The target is a SnoaL-like domain-containing protein.

Target sequence: MKTNLKFTVLTFLLLTITSCTGQSSKVDLLNENFPEAQQEVMETFGAIAQSLKDGDMDKLISFHAYGPKFTEFKNGERRNDDVANEEHERTVFGGVTEVVKFDANDLQVAVYGDVANVTFHSDFELKFGENLVVVNDQISLLFLKTLEGWKIVAEHHSPLNK

Starting binder sequence: VRVIYLGADARLNLHRFRFEGDDGRLYIMDVTYDLSDPENPTVEVDVRRDGEDEVLLTLTRPADFPSGRLSFAQAALFMNAHMDEALEFLRQ

Structure prediction before any mutation:
């Protein structure tokens, strides 16, 4: 009786372990909040913004996963070429004499496991000499969590002003 | 001056800016990279009243960009370089 009870408990434990290992589970990507990933993406977004304010173009570029899957639409133009995208990022602030305002308004971070969609309204005020240029876009950034952290894999920019 | 960037038309190699003249009226400055003669590429700066098609002033400069495209930063530099001339013209 005692030996049968020990054997039964061990058999039940082995059966439950086997059942668990044989079961596929899916994370509920729509309803889970992913709070740690939310914080990581927010920190990455802040670091991207800081690299622009610092004029650190190597750091800015490092946040992008350029390659055959990378996509961008901006100003009605598709920019999927690594070289063209890197050159564009390096030249965006080349003529700016002062960054007066660099805000991301209505910022939303939606995390789906290892994927995040970040959307915001840009409110940038950039001086070119004596002229203050106001740039207001709707921006969507698609992030993928890689072994090197969160990387931008797709961008869309459309103007808010007409 | 305060300048609103209205966006680009990549097909036309064009960037569009809106500014207020000293008269309080709104104007459009279009900065266009013209490659129709690839041996003599130019940037054109056109000024017109906001909402109107008539070009009031055209300023043309030689320019050669290796990419064959006019970036926002390049367009903003041309806008900046020509804003004082545009404002002076519009006062007349």
């Amino acid at each position: 009786m005692k030996t049968n009870l020990k054997f039964t408990v061990l058999t039940f434990l082995l059966l439950t372990i086997t059942s668990c290992t044989g079961q596929s589970s899916k994370v509920d990507l729509l309803n889970e909040n992913f709070p740690e990933a939310q914080q990581e993406v927010m920190e990455t977004f802040g670091a991207i913004a800081q690299s622009l304010k610092d004029g650190d173009m190597d750091k800015l570029i490092s946040f992008h996963a350029y390659g055959p899957k990378f996509t961008e639409f901006k100003n009605g133009e598709r920019r999927n070429d690594d070289v063209a995208n890197e050159e564009h990022e390096r030249t965006v602030f080349g003529g700016v004499t002062e960054v007066v305002k660099f805000d991301a308004n209505d910022l939303q971070v939606a995390v789906y496991g290892d994927v995040a969609n970040v959307t915001f309204h840009s409110d940038f005020e950039l001086k070119f000499g004596e002229n203050l240029v106001v740039v207001n876009d709707q921006i969507s950034l698609l992030f993928l969590k890689t072994l090197e952290g969160w990387k931008i894999v797709a961008e869309h920019h459309s103007p808010l002003n007409k | 001056v305060r300048v609103i960037y209205l966006g680009a038309d990549a097909r036309l190699n064009l960037h569009r800016f809106r500014f207020e003249g000293d008269d309080g009226r709104l104007y459009i400055m279009d900065v266009t990279y013209d490659l129709s003669d690839p041996e003599n590429p130019t940037v054109e700066v056109d000024v017109r009243r906001d909402g109107e098609d008539e070009v009031l002033l055209t300023l043309t400069r030689p320019a050669d960009f290796p990419s064959g495209r006019l970036s926002f930063a390049q367009a903003a530099l041309f806008m900046n370089a020509h804003m004082d001339e545009a404002l002076e013209f519009l006062r007349q």

All structures, and all effects of substitutions on binding, are computed rather than measured.

## Candidate 1: L6R and M83L

Binder substitutions L6R and M83L are predicted to be tolerated, with no gain, so the starting binder remains the parent sequence. L6, on the first strand, only grazes target P159 and K162, and arginine finds no stable partner. On the binder's helix, L83 retains methionine's contact with target N131, consistent with their similar size and hydrophobicity.

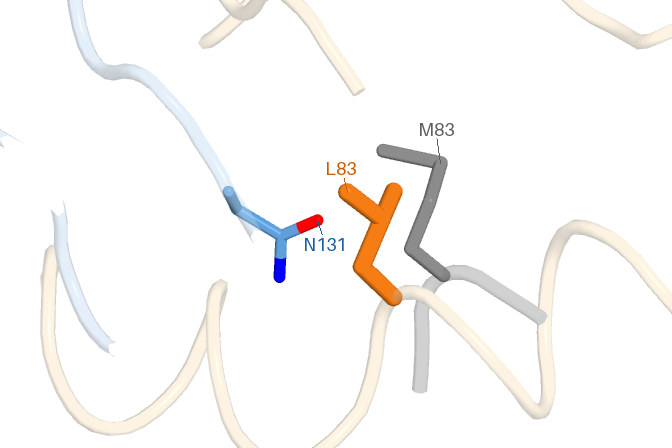
M83L beside target N131, with the old side chain gray, the new one orange and the target blue. Throughout, dashed lines are the polar contacts of just the one model drawn; the text follows the consensus of the predictions, so the two can differ.

## Candidate 2: R2K and L6M

R2K with L6M is expected to leave affinity about the same, and the parent sequence stands. On the first strand, K2 keeps arginine's contact with target V134 but loses its salt bridge to target E125, while M6 rests against target K162. Retaining the positive charge may soften the loss.

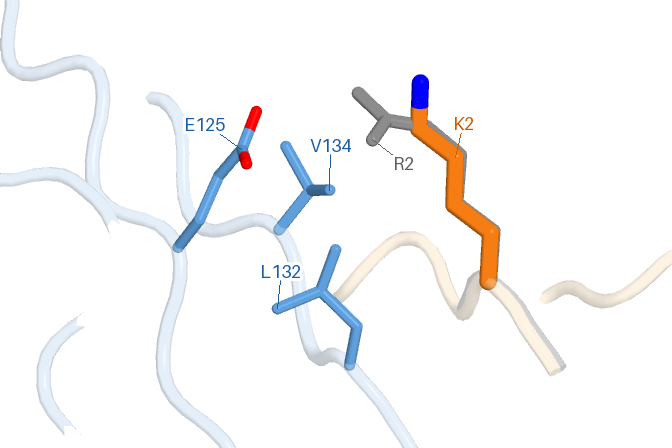
R2K with target E125, L132 and V134.

## Candidate 3: G7S and F17V

With G7S and F17V, the modelled interface deteriorates sharply. S7 gains a marginal contact with target P159, and V17, on the second strand, loses a marginal one with target V133. These small differences do not explain the result.

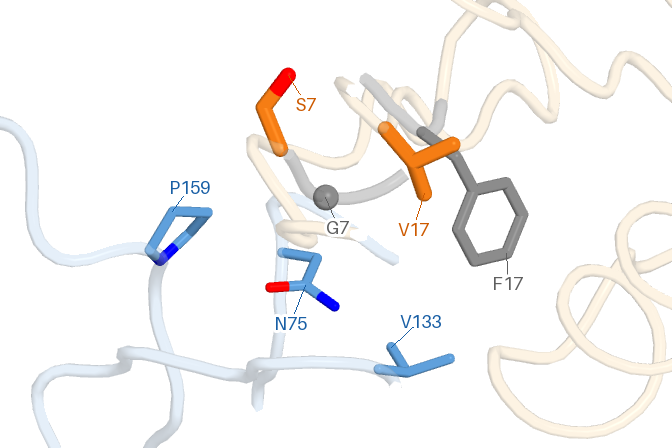
G7S and F17V with target N75, V133 and P159.

## Candidate 4: R2H and Y5N

R2H and Y5N together are predicted to be damaging. H2 loses both the salt bridge to target E125 and the contact with target V134. N5 preserves backbone hydrogen bonding to V134 but lacks tyrosine's contact with target V135. Strand pairing alone is apparently insufficient without support from side chains.

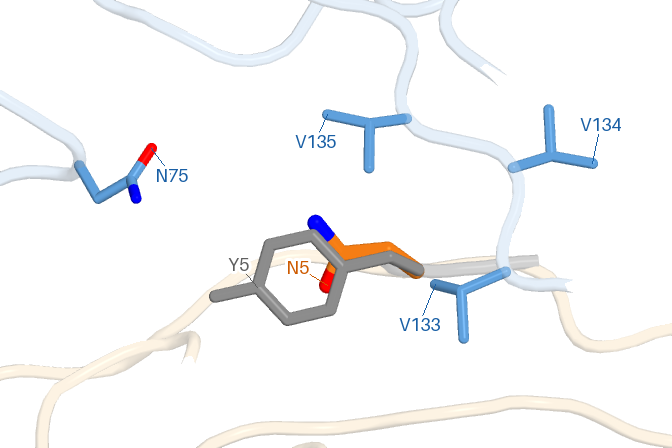
Y5N with target N75, V133, V134 and V135.

## Candidate 5: V3I and N80M

The pairing of V3I with N80M is expected to reduce affinity. I3 maintains the strand pairing and adds contact with target N131. In the helix, M80 still meets target F128 but cannot reproduce asparagine's hydrogen bond to N131. Binder I4 and Y5 also lose side-chain contacts with target V134 and V135, so either substitution could be responsible.

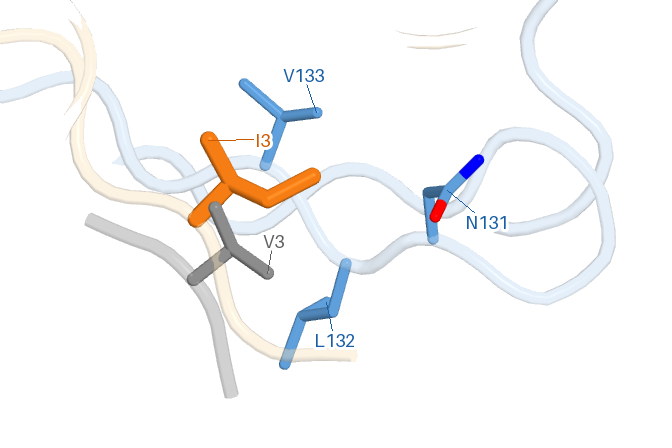
V3I with target N131, L132 and V133.

## Candidate 6: F72S and A73L

F72S with A73L is predicted to be highly damaging. The helix residue F72 lies against a hydrophobic patch formed by target F128, V133 and V135, whereas serine only brushes V135 and D137. L73 keeps alanine's contact with target V92 and exchanges T91 for F93. The missing ring probably leaves the patch poorly covered.

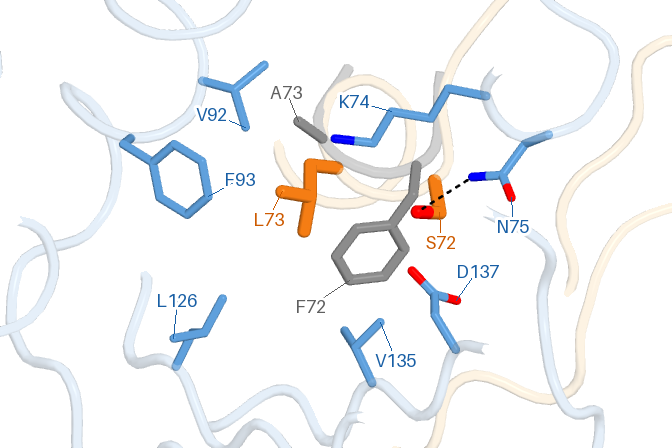
A73L and F72S, with the old binder laid onto the new pose, near target V92, F93, V135 and D137.

## Candidate 7: N80L and M83L

The modelled interface deteriorates markedly with N80L and M83L. L80 retains contact with target F128 but forfeits the hydrogen bond to target N131, and binder F72 loses contact with target F128 and V133. Since M83L is tolerated in candidate 1, the nonpolar residue at position 80 is the likelier cause.

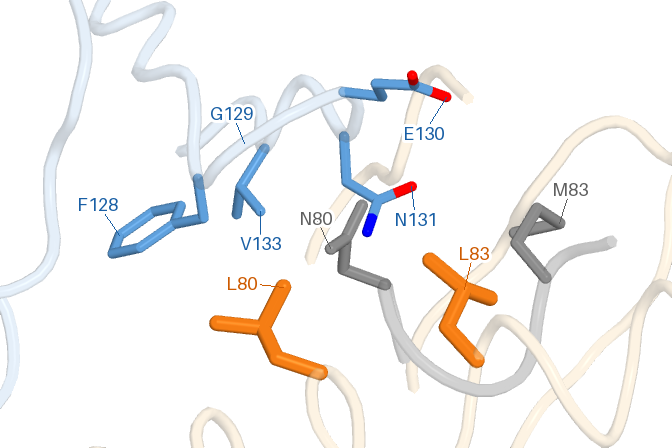
N80L and M83L with target F128, N131 and V133.

## Candidate 8: A8D and R69Y

A8D plus R69Y is expected to reduce affinity greatly. D8 contacts target N75 as alanine does, while Y69, in a loop, loses arginine's faint contact with target E77. The contacts explain little, although adding an acid and removing a base near that glutamate may be unfavorable.

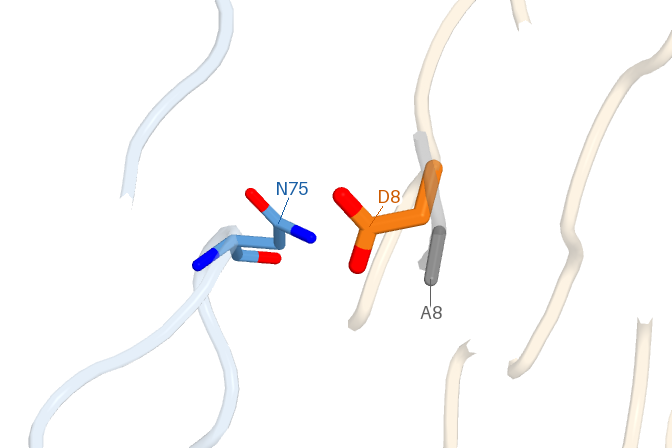
A8D beside target N75.

## Candidate 9: V3W and N80T

V3W and N80T are predicted to be severely damaging. The candidate cannot be placed reliably on the target, so its contacts are unknown. In the parent sequence, V3 pairs with the backbone of target L132 and V134 and sits against V133. Tryptophan may be too bulky there, but N80T could also contribute.

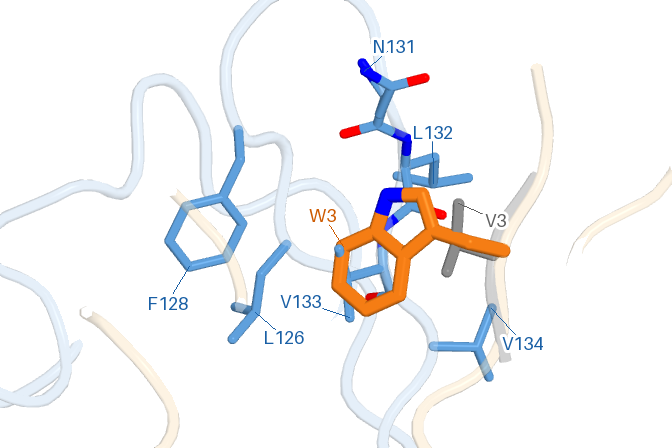
V3W, laid onto the earlier design's pose, among target F128, L132, V133 and V134.

## Candidate 10: R2A and A76P

A large loss of affinity is expected from R2A with A76P, and no dependable binding geometry emerges. Alanine cannot form the salt bridge from R2 to target E125. Proline, which lacks a backbone amide hydrogen, may distort the helix where A76 meets target F128.

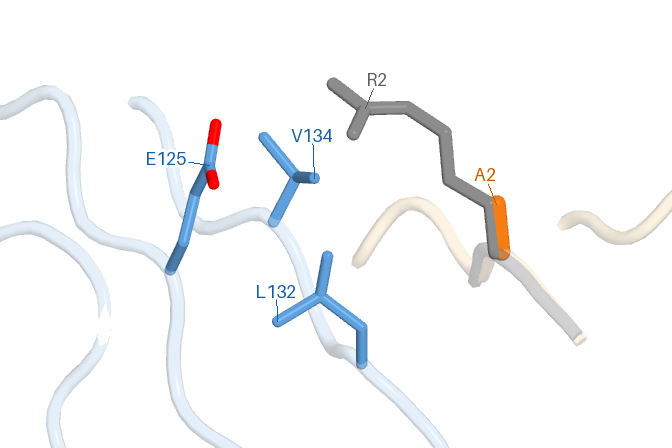
R2A with target E125, L132 and V134.

## Candidate 11: R2E and F72Q

R2E combined with F72Q is predicted to be very damaging, leaving the binder's placement uncertain. Glutamate would face the like charge of target E125, and glutamine would replace the ring on the hydrophobic patch with a polar group. Either is a plausible cause.

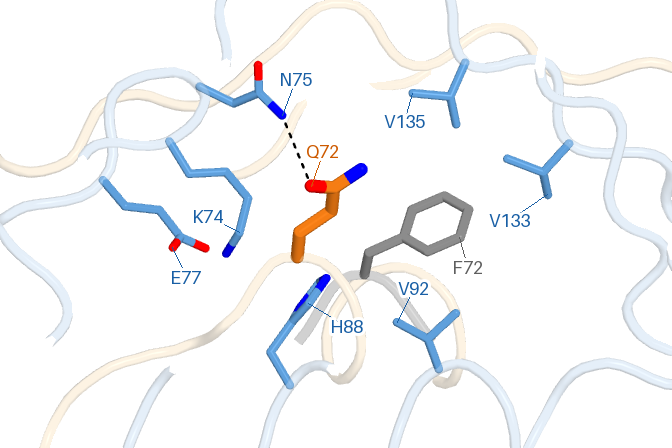
F72Q with target H88, V92, V133 and V135.

## Candidate 12: R2P and L6F

Under R2P and L6F, the modelled interface deteriorates substantially. P2 loses arginine's contacts with target E125 and V134 and only skims L132, while F6 remains peripheral, near target P159. Proline removes the charge and probably also suits the strand poorly.

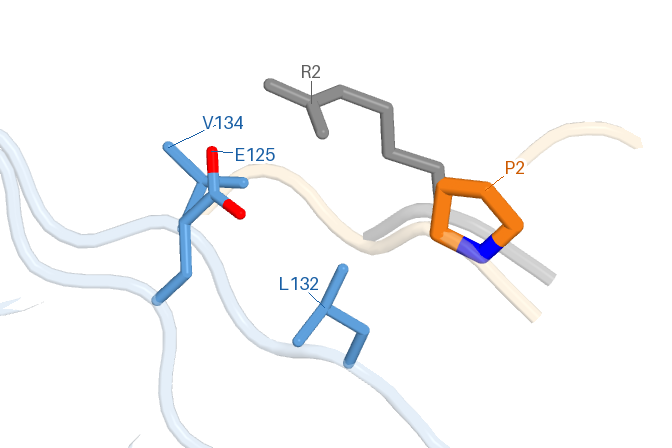
R2P with target E125, L132 and V134.

## Candidate 13: F72W and N80R

F72W with N80R is expected to reduce affinity. W72 keeps target F128 and V135 and reaches K74, H88 and L126, but loses V133. R80 hydrogen bonds to the backbone of target G95 instead of to N131. The broader contact evidently does not compensate, and the two effects cannot be separated.

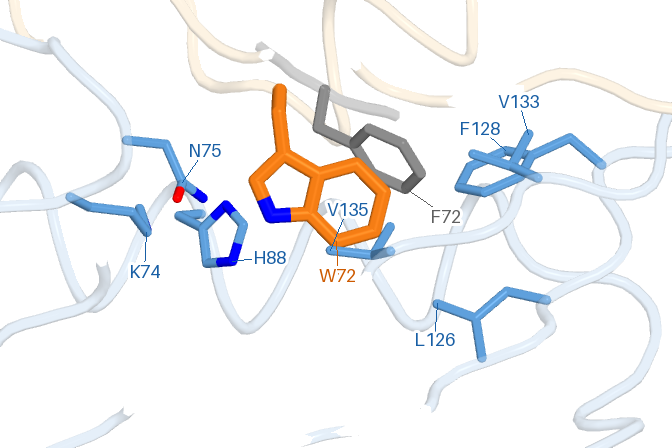
F72W with target K74, H88, L126, F128, V133 and V135.

## Candidate 14: R2Q and R18H

The substitutions R2Q and R18H are predicted to be damaging. Q2 retains contact with target V134 but has no salt bridge to E125, and H18, on the second strand, loses slight contact with target K162. The tolerated K2 makes the same contact as Q2, suggesting that charge matters, although the accompanying substitutions differ.

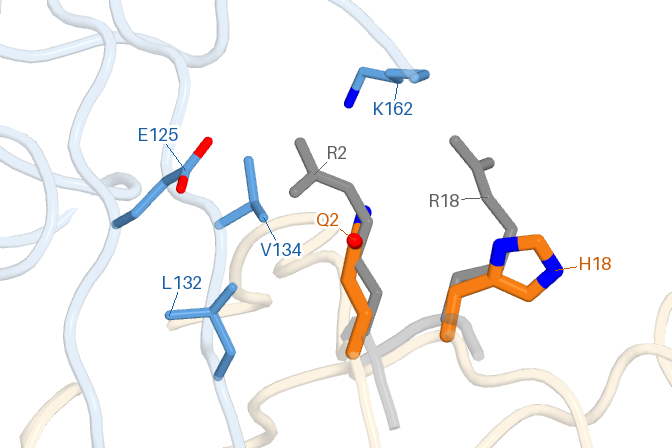
R2Q and R18H with target E125, V134 and K162.

## Candidate 15: R69T and A76Y

R69T with A76Y is expected to reduce affinity drastically, and the complex cannot be modelled with confidence. Threonine removes the positive charge near target E77, and tyrosine may crowd target F128, which alanine already touches.

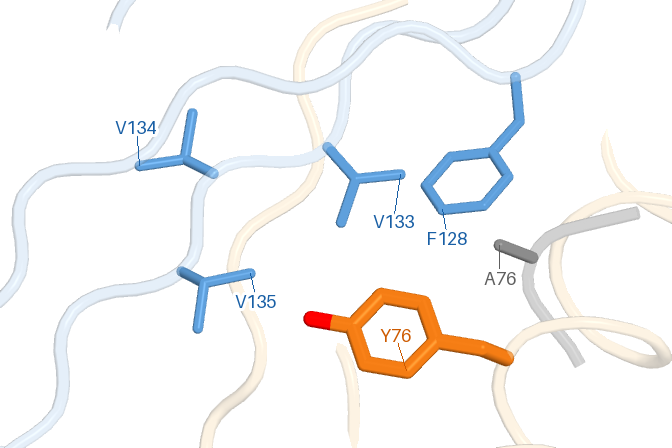
A76Y with target F128, V133, V134 and V135.

## Candidate 16: S71N and N80S

S71N and N80S are predicted to be advantageous, and this candidate becomes the parent sequence. N71, just before the helix, lightly touches target H88 in addition to T91. S80 preserves the contact with target F128 and the hydrogen bond to N131, and adds a hydrogen bond to the F128 backbone. A compact hydroxyl appears to suit this site, though neither substitution is tested alone.

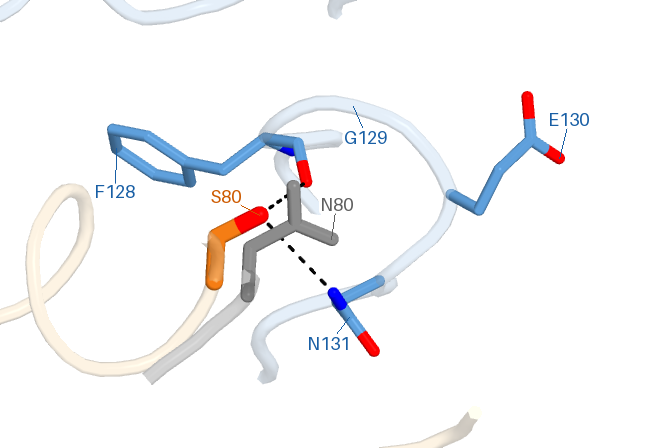
N80S with target F128, G129, E130 and N131.

## Candidate 17: E44Q and D64Q

With E44Q and D64Q added to the new parent sequence, the modelled interface improves, and both are retained. Neither position 44, on the fourth strand, nor position 64, in a loop, has sustained target contact before or after. Elsewhere, binder Y5 gains contact with target N75, and binder A8 pairs with the N75 backbone. Removing negative charge may help against this acidic target, but direct contacts do not explain the gain.

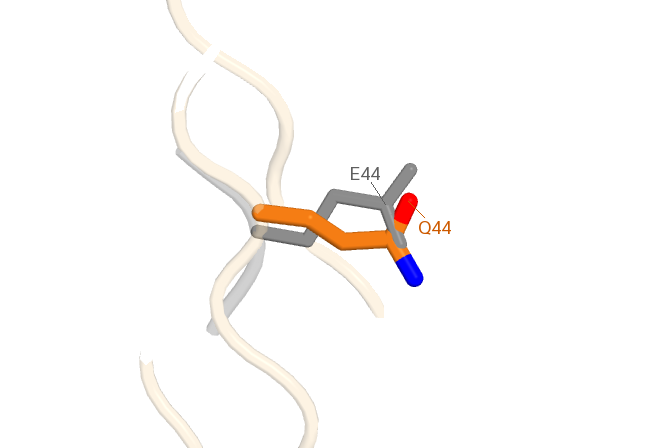
E44Q, with no target residue close enough to be drawn.

## Implications for design

The best design overall is candidate 17, which carries E44Q, D64Q, S71N and N80S and is predicted to bind far better than the starting binder.

Final binder sequence: VRVIYLGADARLNLHRFRFEGDDGRLYIMDVTYDLSDPENPTVQVDVRRDGEDEVLLTLTRPAQFPSGRLNFAQAALFMSAHMDEALEFLRQ

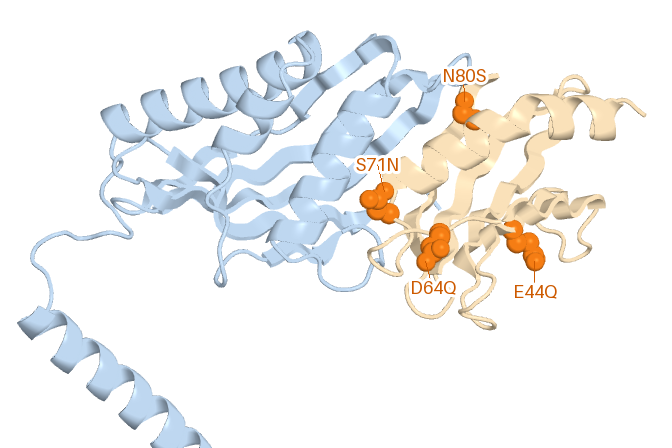
The final complex, with the target pale blue, the binder pale orange and side chains that differ from the start as orange spheres.

The predictions favor a binder whose first strand pairs, through V1, V3 and Y5, with the backbone of target E130, L132 and V134. Its side chains are best kept basic at position 2, opposite target E125, compact and hydrophobic at 3, and aromatic at 5. Binder A8 and A10 extend the backbone pairing to target N75 and G76, and binder R69 hydrogen bonds along target R78 to N80.

On the helix, the predictions favor phenylalanine at 72 against target F128, V133 and V135, alanine at 73 and 76, and serine at 80 to hydrogen bond with target F128 and N131. Positions 6 and 83 allow some variation.

Because substitutions are tested in pairs, the warnings are provisional. The predictions argue against proline in the interface strand or helix, loss of positive charge at 2 or 69, an acid at 8, large rings at 3 or 76, polar residues at 72, and long or nonpolar side chains at 80.